# Side-chain swaps in a minibinder against a Chitinimonas acyl-CoA thioester hydrolase

The binder covered a surface of β-strands, flanked by helix and loops, on an acyl-CoA thioester hydrolase from Chitinimonas. All structures were computed, and every statement about binding is a prediction from the modeled interface rather than a measurement.

Target sequence (possibly a single domain): MTAAPPLTVDVFAMRWGDMDALGHLNNTLYYRFCEEARVNWLARHGWGVALSGGSGPILAASSCQFRQPLVYPCAVRVETFVKQIGNRSFTLAHRLSRDDAPEQTAAEAEAVIVWCDYTSGSALPLPDTLRAQLSGAPA

Starting 86-residue minibinder: SGELEEEYKEIVKELEELLEEYKEQGLPKLALQAKIILEYFKDMYEEIQEGDDDDENEDEEEEFMDIFDMRDNNNFKEILENHPFQ

The predicted pose of the binder on its target:
């Protein structure tokens, strides 16, 4: 199955200190690169991500399957795809690789994002503009 | 339907325990996040139970099961404490 084009692609420089004692990218940093990719996309489209007043996203679930280790030096490529768009949530998939070898999947992750009112804590329907942006409509 | 209810009860128990733990430790941001996730699951489960035979129920049920399965890899405590994104 050939993949649909990603929602976005991000490239992050791995730092020496990002490796754990075994000499590979710390597993928690896979999630952080995915988080940064999500934050970048949301911010670029005008959505706030700070936990202060108003409404915005919150991470409700996440997983990552580690296929191959990543070793410094490495530019980490993160492709982000929309897996599912719900009423008050959306699910993103991420594929991580070395930027210089993008066909070799290093990890695959998923994240469920819930839109909520930060004051009440209630889940909200996705804004219409956000839903359109996730569906690939021009901004 | 009995399996979905058992899985729902597991999620609720896990999140309620975290919510109480964070309240006892005086960690209001983590408590708020746990509460948001808990209420989202409760709302989703109620919507699944209110839906009857239409295709929309199948999509919501699949999302629920996907989230339940993600807990095997990255449980709610790890999500809340290691990924403070919103």
């Amino acid at each position: 199955m050939t993949a649909a084009p990603p929602l976005t692609v991000d490239v992050f420089a791995m730092r020496w200190g990002d490796m754990d004692a075994l000499g590979h990218l710390n597993n928690t940093l896979y999630y952080r690169f995915c988080e940064e990719a999500r934050v970048n996309w949301l911010a670029r489209h005008g959505w706030g991500v700070a936990l202060s007043g108003g409404s915005g996203p919150i991470l409700a679930a996440s997983s990552c399957q580690f296929r191959q280790p990543l070793v410094y030096p490495c530019a980490v490529r993160v492709e982000t795809f929309v897996k599912q768009i719900g009423n008050r949530s959306f699910t993103l998939a991420h594929r991580l690789s070395r930027d210089d070898a993008p066909e070799q999947t290093a990890a695959e992750a998923e994240a469920v994002i819930v839109w909520c009112d930060y004051t009440s804590g209630s889940a909200l329907p996705l804004p219409d503009t956000l839903r359109a942006q996730l569906s690939g409509a021009p901004a | 339907s009995g399996e979905l209810e058992e899985e729902y009860k597991e999620i609720v128990k896990e999140l309620e325990e975290l919510l109480e733990e964070y309240k006892e430790q005086g960690l209001p941001k983590l408590a708020l996040q746990a509460k948001i996730i808990l209420e989202y699951f409760k709302d989703m489960y109620e919507e699944i139970q209110e839906g009857d035979d239409d295709d929309e129920n199948e999509d919501e049920e699949e999302e629920f099961m996907d989230i339940f399965d993600m807990r095997d890899n990255n449980n709610f405590k790890e999500i809340l404490e290691n990924h403070p994104f919103q």

At the start, the binder's second helix lay across target Ile58, Ala60 and Val114, with its Asp43 and Glu47 paired to target Arg88. Later helices and loops reached toward target Tyr31 and Val39. Each mutant was built on, and compared with, the best sequence so far, called the working design.

## E39N + I79F

Predicted affinity increased with E39N + I79F, and this mutant became the working design. In the second helix, Glu39 had made no steady contact, whereas Asn39 hydrogen-bonded to the backbone of target Gly121. In the fourth helix, Phe79 kept isoleucine's contacts with target Leu59 and Ala61 and also covered Ala60 and Ser62. Binder Leu32 gained packing against target Leu51 and Tyr118, while binder Asn73 lost its contacts. Neither swap could be credited alone.

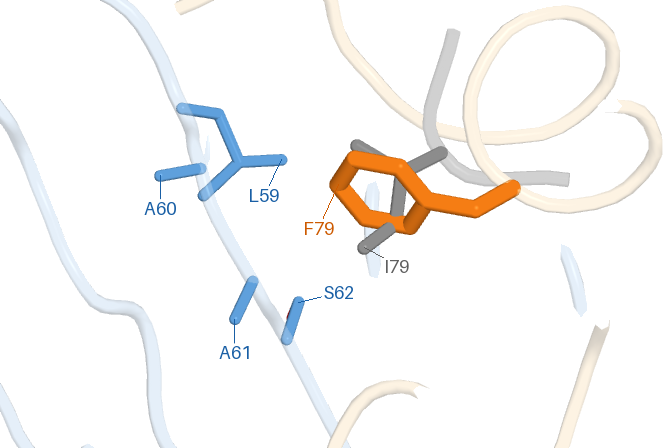
I79F beside target Leu59, Ala60, Ala61 and Ser62, with the old side chain gray, the new one orange and target residues blue. Throughout, dashed lines are the polar contacts of just the one model drawn; a bond that most other predictions lack is treated as absent in the text.

## E47Y

The E47Y mutant underperformed in silico and was dropped. Glu47, in the second helix, had formed a salt bridge with target Arg88, and the uncharged tyrosine found no steady partner. The loss of charge pairing was a plausible cause.

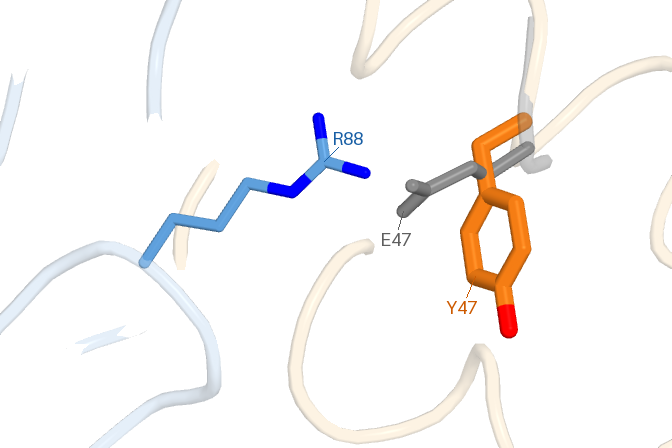
E47Y with target Arg88.

## I37M + E47S

By the model, I37M + E47S was much less likely to bind. Met37, in the second helix, rested on target Ala60 as isoleucine had, but Ser47 gave up the bridge to Arg88. Binder Gln33 and Lys35 also lost hydrogen bonds to the target backbone at Leu59 and Ser120, respectively. The penalty could not be divided between the swaps, and neither was kept.

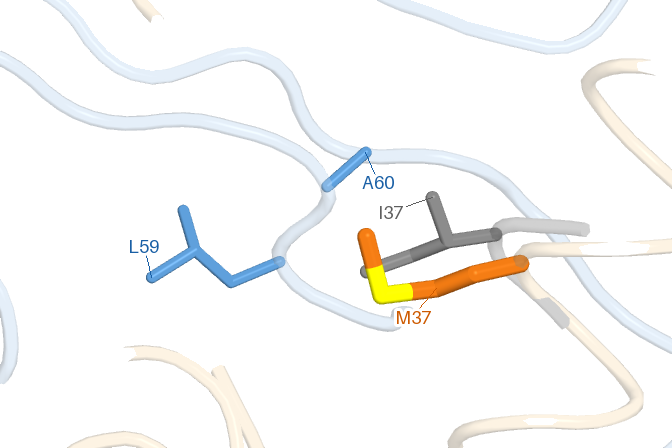
I37M with target Leu59 and Ala60.

## L32K + N39W

Predicted affinity fell sharply with L32K + N39W, and the pair was discarded. The model could not place this mutant on the target with confidence, so its contacts were unknown. A charge near target Leu51 and Tyr118, or a bulky ring where Asn39 had bonded to target Gly121, might have been responsible.

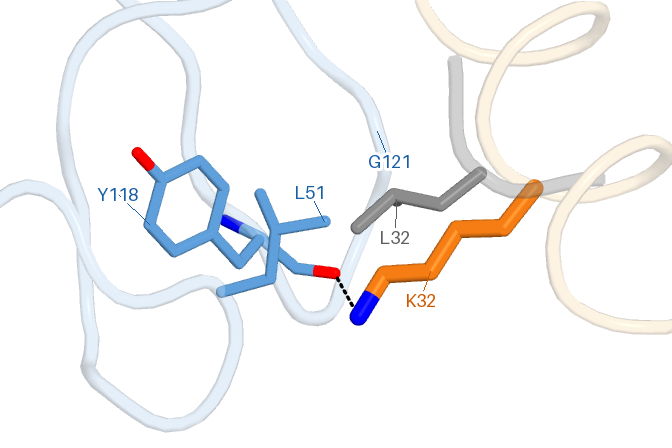
L32K with target Leu51, Tyr118 and Gly121.

## L32V

L32V underperformed by a wide margin in silico, leaving the working design unchanged. Leucine had reached from the second helix to target Leu51 and Tyr118, but the shorter valine held neither. Binder Gln86 also lost hydrogen bonds to target Val49, Pro57 and Tyr118. Hydrophobic character alone was apparently not enough here.

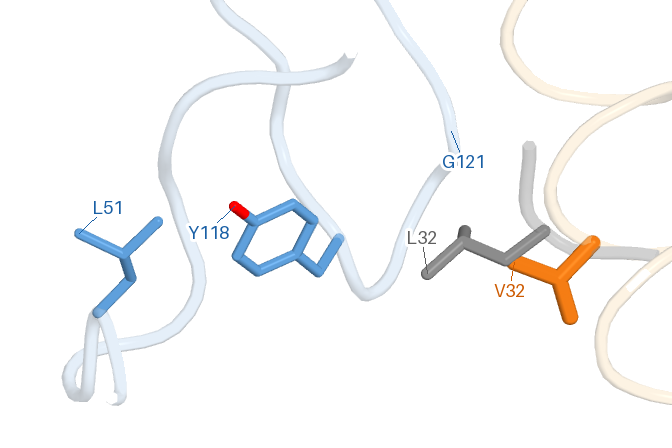
L32V with target Leu51, Tyr118 and Gly121.

## Q86K

The model rated Q86K less likely to bind, and it was set aside. At the binder's C-terminus, lysine preserved the main-chain hydrogen bonds to target Glu35 and Arg38, along with the contacts to Val49. It lost glutamine's contacts with target Pro57 and Tyr118. A charged side chain may have suited this largely nonpolar pocket poorly.

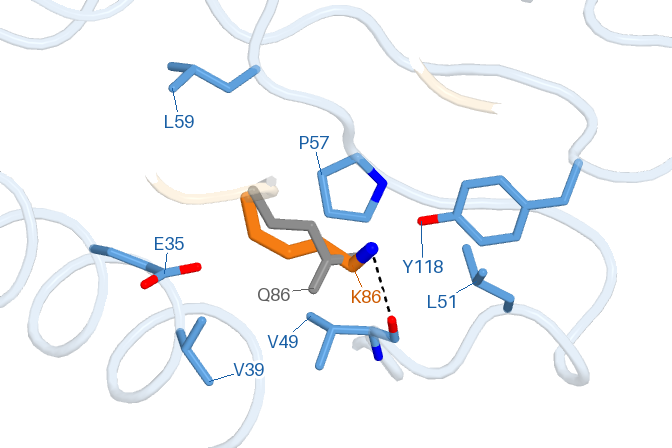
Q86K with target Glu35, Val39, Val49, Leu51, Pro57, Leu59 and Tyr118.

## K29Q

K29Q decreased predicted affinity and was not retained. Lys29, in the second helix, had only grazed target Leu51, and glutamine made no steady contact. Nearby binder Leu32 also slipped off Leu51, but these small changes did not clearly explain the result.

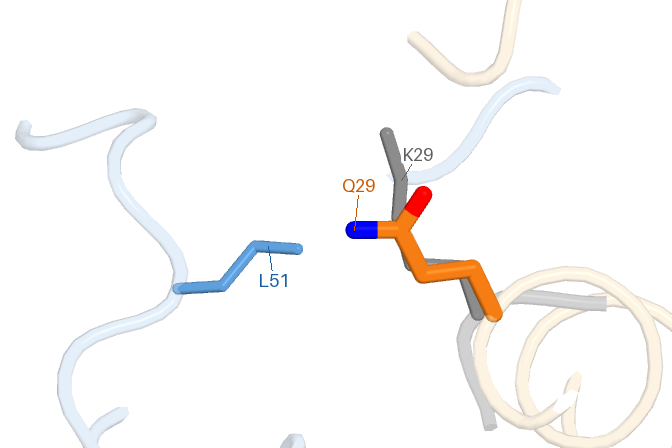
K29Q with target Leu51.

## Y40F

The Y40F mutant outperformed the working design in silico and replaced it. Removing the hydroxyl from this second-helix residue cost a hydrogen bond to target Ser89, but the ring still lay against Ser89 and Val114 and now met Ala123. Binder Gln33 also gained packing on target Ile58. The site seemed to reward the nonpolar ring more than the hydrogen bond.

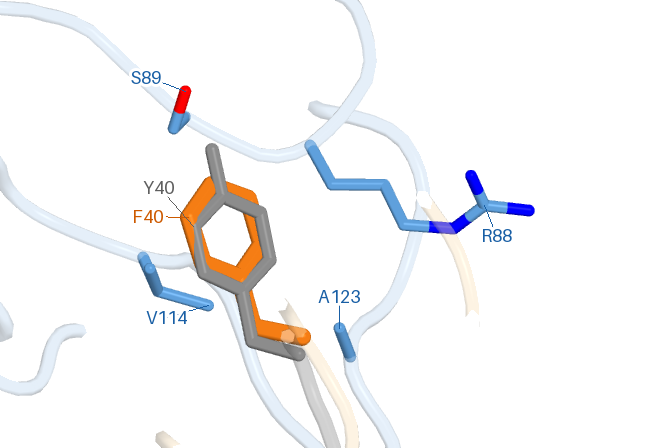
Y40F with target Arg88, Ser89, Val114 and Ala123.

## L32F + M70Q

L32F + M70Q brought a large decrease in predicted affinity and was rejected. Phe32 retained target Tyr118 but not Leu51. The loop residue Met70 had spread over target Ala61, Ser62, Glu110 and Val112, whereas Gln70 offered only a hydrogen bond to Glu110. Trading broad packing for an exposed polar contact may have been costly, although neither swap was tested alone.

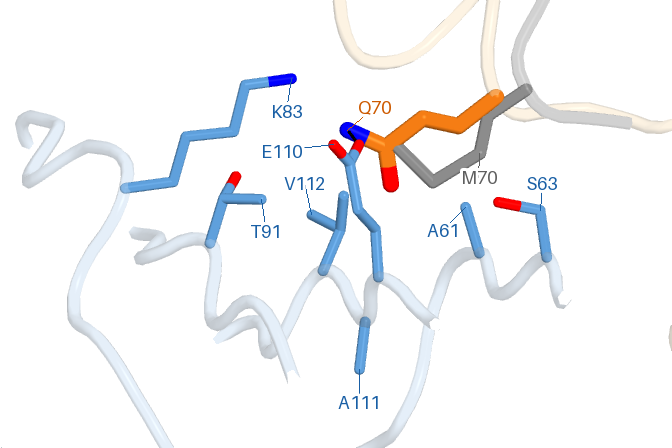
M70Q with target Ala61, Ser63, Lys83, Thr91, Glu110, Ala111 and Val112.

## N74Q + Q86I

With N74Q + Q86I, the binder was more likely to bind by the model, and both swaps were carried forward. Loop position 74 had no steady contact before or after. Ile86 gave up glutamine's side-chain hydrogen bonds but kept the main-chain ones, and it packed against target Glu35, Val39, Val49 and Pro57. Binder Asp72 gained a hydrogen bond to target Tyr31, and binder Met70 formed a backbone bond with target Ser62. Isoleucine plausibly suited the nonpolar pocket, but its contribution was not isolated.

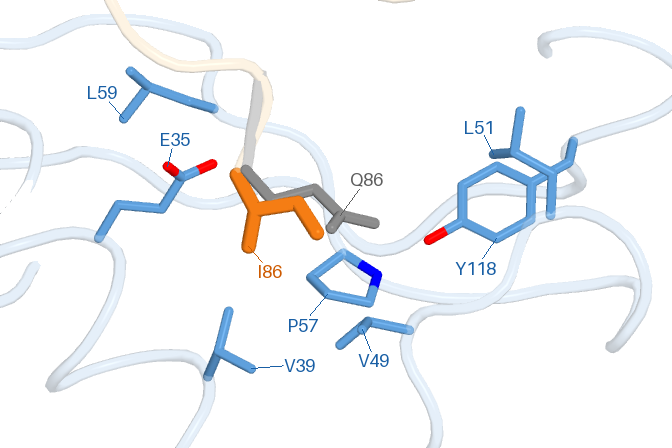
Q86I with target Glu35, Val39, Val49, Leu51, Pro57, Leu59 and Tyr118.

## D72K

D72K severely underperformed in silico and went no further. From its loop, Asp72 had hydrogen-bonded to target Tyr31 and the Cys64 backbone while resting on Ser63. Lysine kept none of these contacts, and the backbone bond between binder Met70 and target Ser62 disappeared too. The site probably needed a short hydrogen-bond acceptor, which a long, positive side chain could not replace.

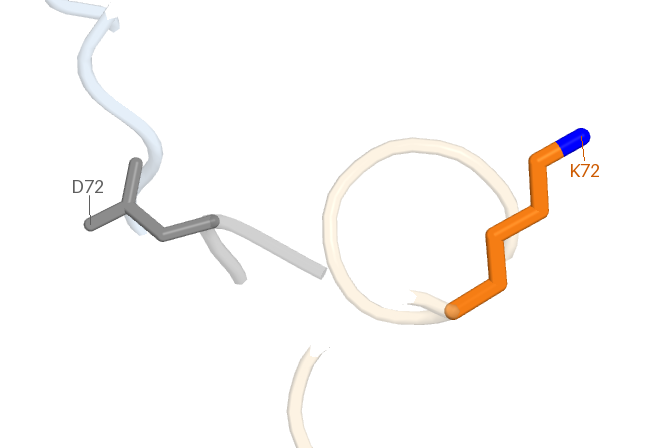
D72K, with the old binder laid onto the new pose and no target residue near enough to be drawn.

## E63R

Predicted affinity was essentially unchanged by E63R, so the working design kept its glutamate. In the third helix, Glu63 had only brushed target Gln84 and Ser89, whereas arginine hydrogen-bonded to both. These bonds brought no net benefit, perhaps because water competed for the same polar groups.

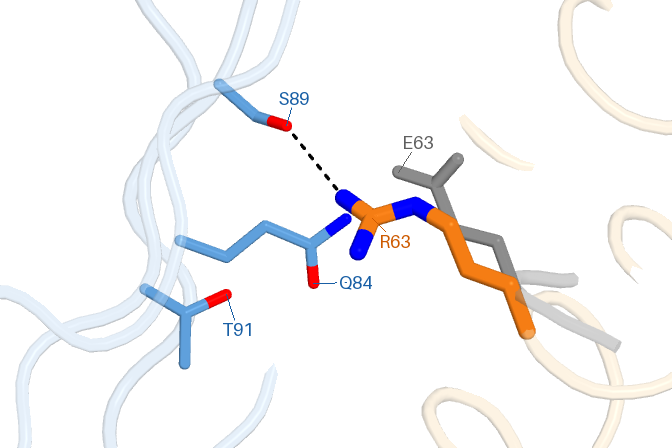
E63R with target Gln84, Ser89 and Thr91.

## F79L

F79L left the binder less likely to bind in the model, and phenylalanine stayed. Leucine touched the same target stretch, Leu59 through Ser62, so the identity of its partners did not explain the decline. The broader ring may have covered that strand more closely. Among other shifts, binder Met70 lost its backbone bond to target Ser62.

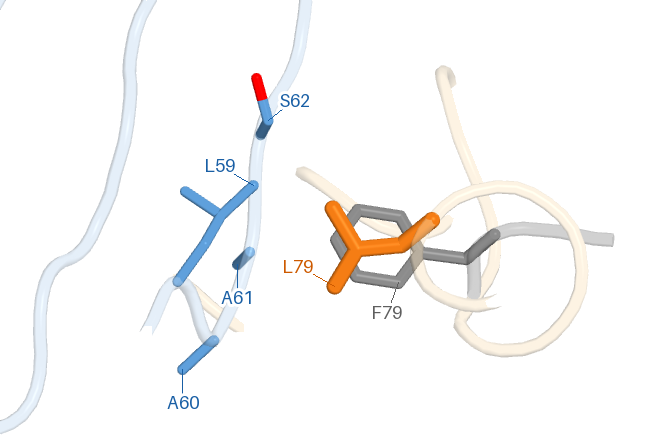
F79L with target Leu59, Ala60, Ala61 and Ser62.

## F40M + E47Q

A steep drop in predicted affinity followed F40M + E47Q, and neither swap was adopted. Met40 retained target Val114 but lost Ser89, and neutral Gln47 lacked the salt bridge to Arg88. Farther away, binder Met70 and Asp72 lost their hydrogen bonds to the target. Losing the ring, the charge or both could have accounted for the drop.

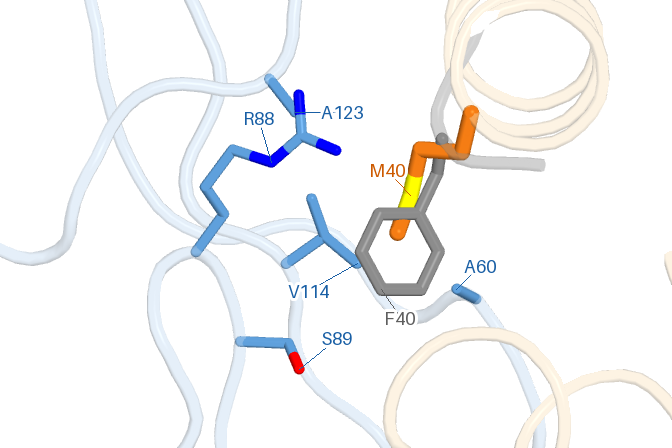
F40M with target Ala60, Arg88, Ser89, Val114 and Ala123.

## L32N

The L32N mutant underperformed in silico and was discarded. Asparagine lost target Leu51 and made only glancing contact with Tyr118, again suggesting that leucine's particular fit mattered. The contacts did not establish why this polar residue incurred a milder penalty than valine had in an earlier working design.

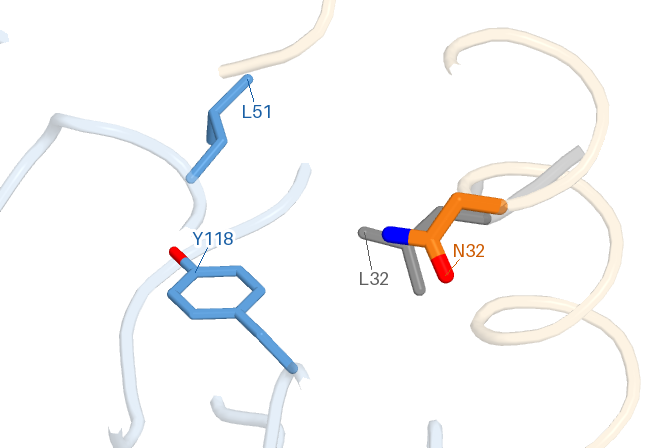
L32N with target Leu51 and Tyr118.

## I36V

I36V increased predicted affinity and was kept. Valine preserved isoleucine's packing on target Ile58, Cys116 and Gly121 and added Val114, so the smaller side chain may have let the second helix settle more closely. The gain came even though binder Leu32 lost target Leu51 and binder Glu47 lost its bridge to Arg88, indicating that neither contact was indispensable.

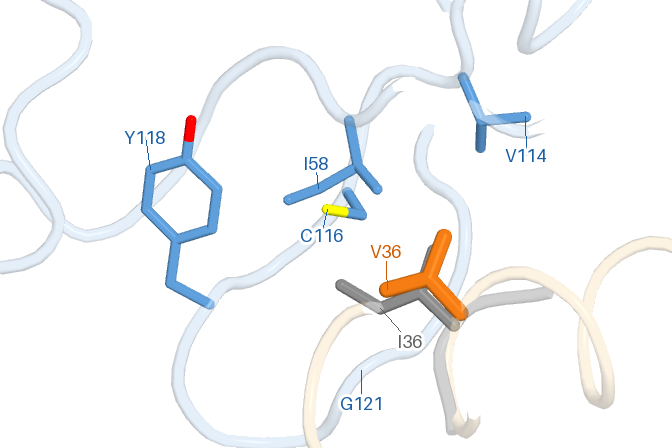
I36V with target Ile58, Val114, Cys116, Tyr118 and Gly121.

## Final design

The best design combined I36V, E39N, Y40F, N74Q, I79F and Q86I. It far outperformed the starting binder in silico, and its interface was predicted with confidence.

Final sequence: SGELEEEYKEIVKELEELLEEYKEQGLPKLALQAKVILNFFKDMYEEIQEGDDDDENEDEEEEFMDIFDMRDNQNFKEFLENHPFI

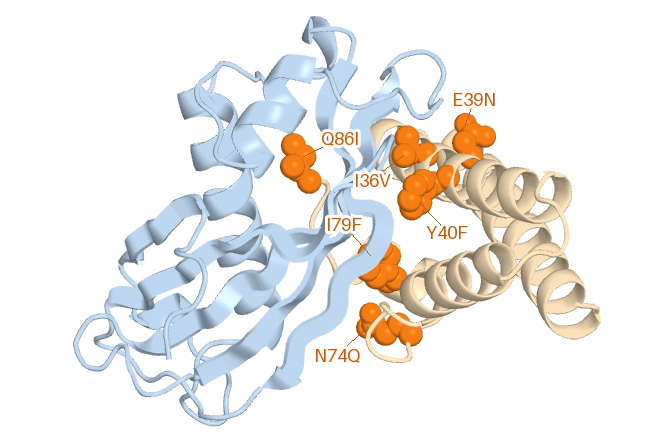
The final complex, with the target pale blue, the binder pale orange and side chains that differ from the start as orange spheres.

## What the predictions favored

The predictions favored closely fitted nonpolar side chains over the target's strands and adjoining loops. In the binder's second helix, these were leucine at 32 against target Tyr118, compact valine at 36 over Ile58, Val114 and Cys116, and phenylalanine at 40 over Ser89 and Val114. Phenylalanine was also preferred to leucine at 79, along target Leu59 to Ser62. Methionine at 70, over target Ala61 and Val112, and isoleucine at 86, beside Val39, Val49 and Pro57, were supported mainly by paired swaps.

Polar contacts bordered this core. Binder Asp72 bonded to target Tyr31 and Cys64, binder Gln33, Lys35 and Asn39 engaged the target backbone, and the binder's C-terminal main chain bonded to target Glu35 and Arg38. Acidic residues suited target Arg88: Asp43 held that salt bridge in the final model, and every mutant replacing Glu47 fared worse, although its own bridge did not persist.

The predictions argued against lysine at 72 or 86, glutamine at 29, and every replacement tried for Leu32. Extra side-chain hydrogen bonds at 63 brought no predicted gain, and position 40 did better without its hydroxyl.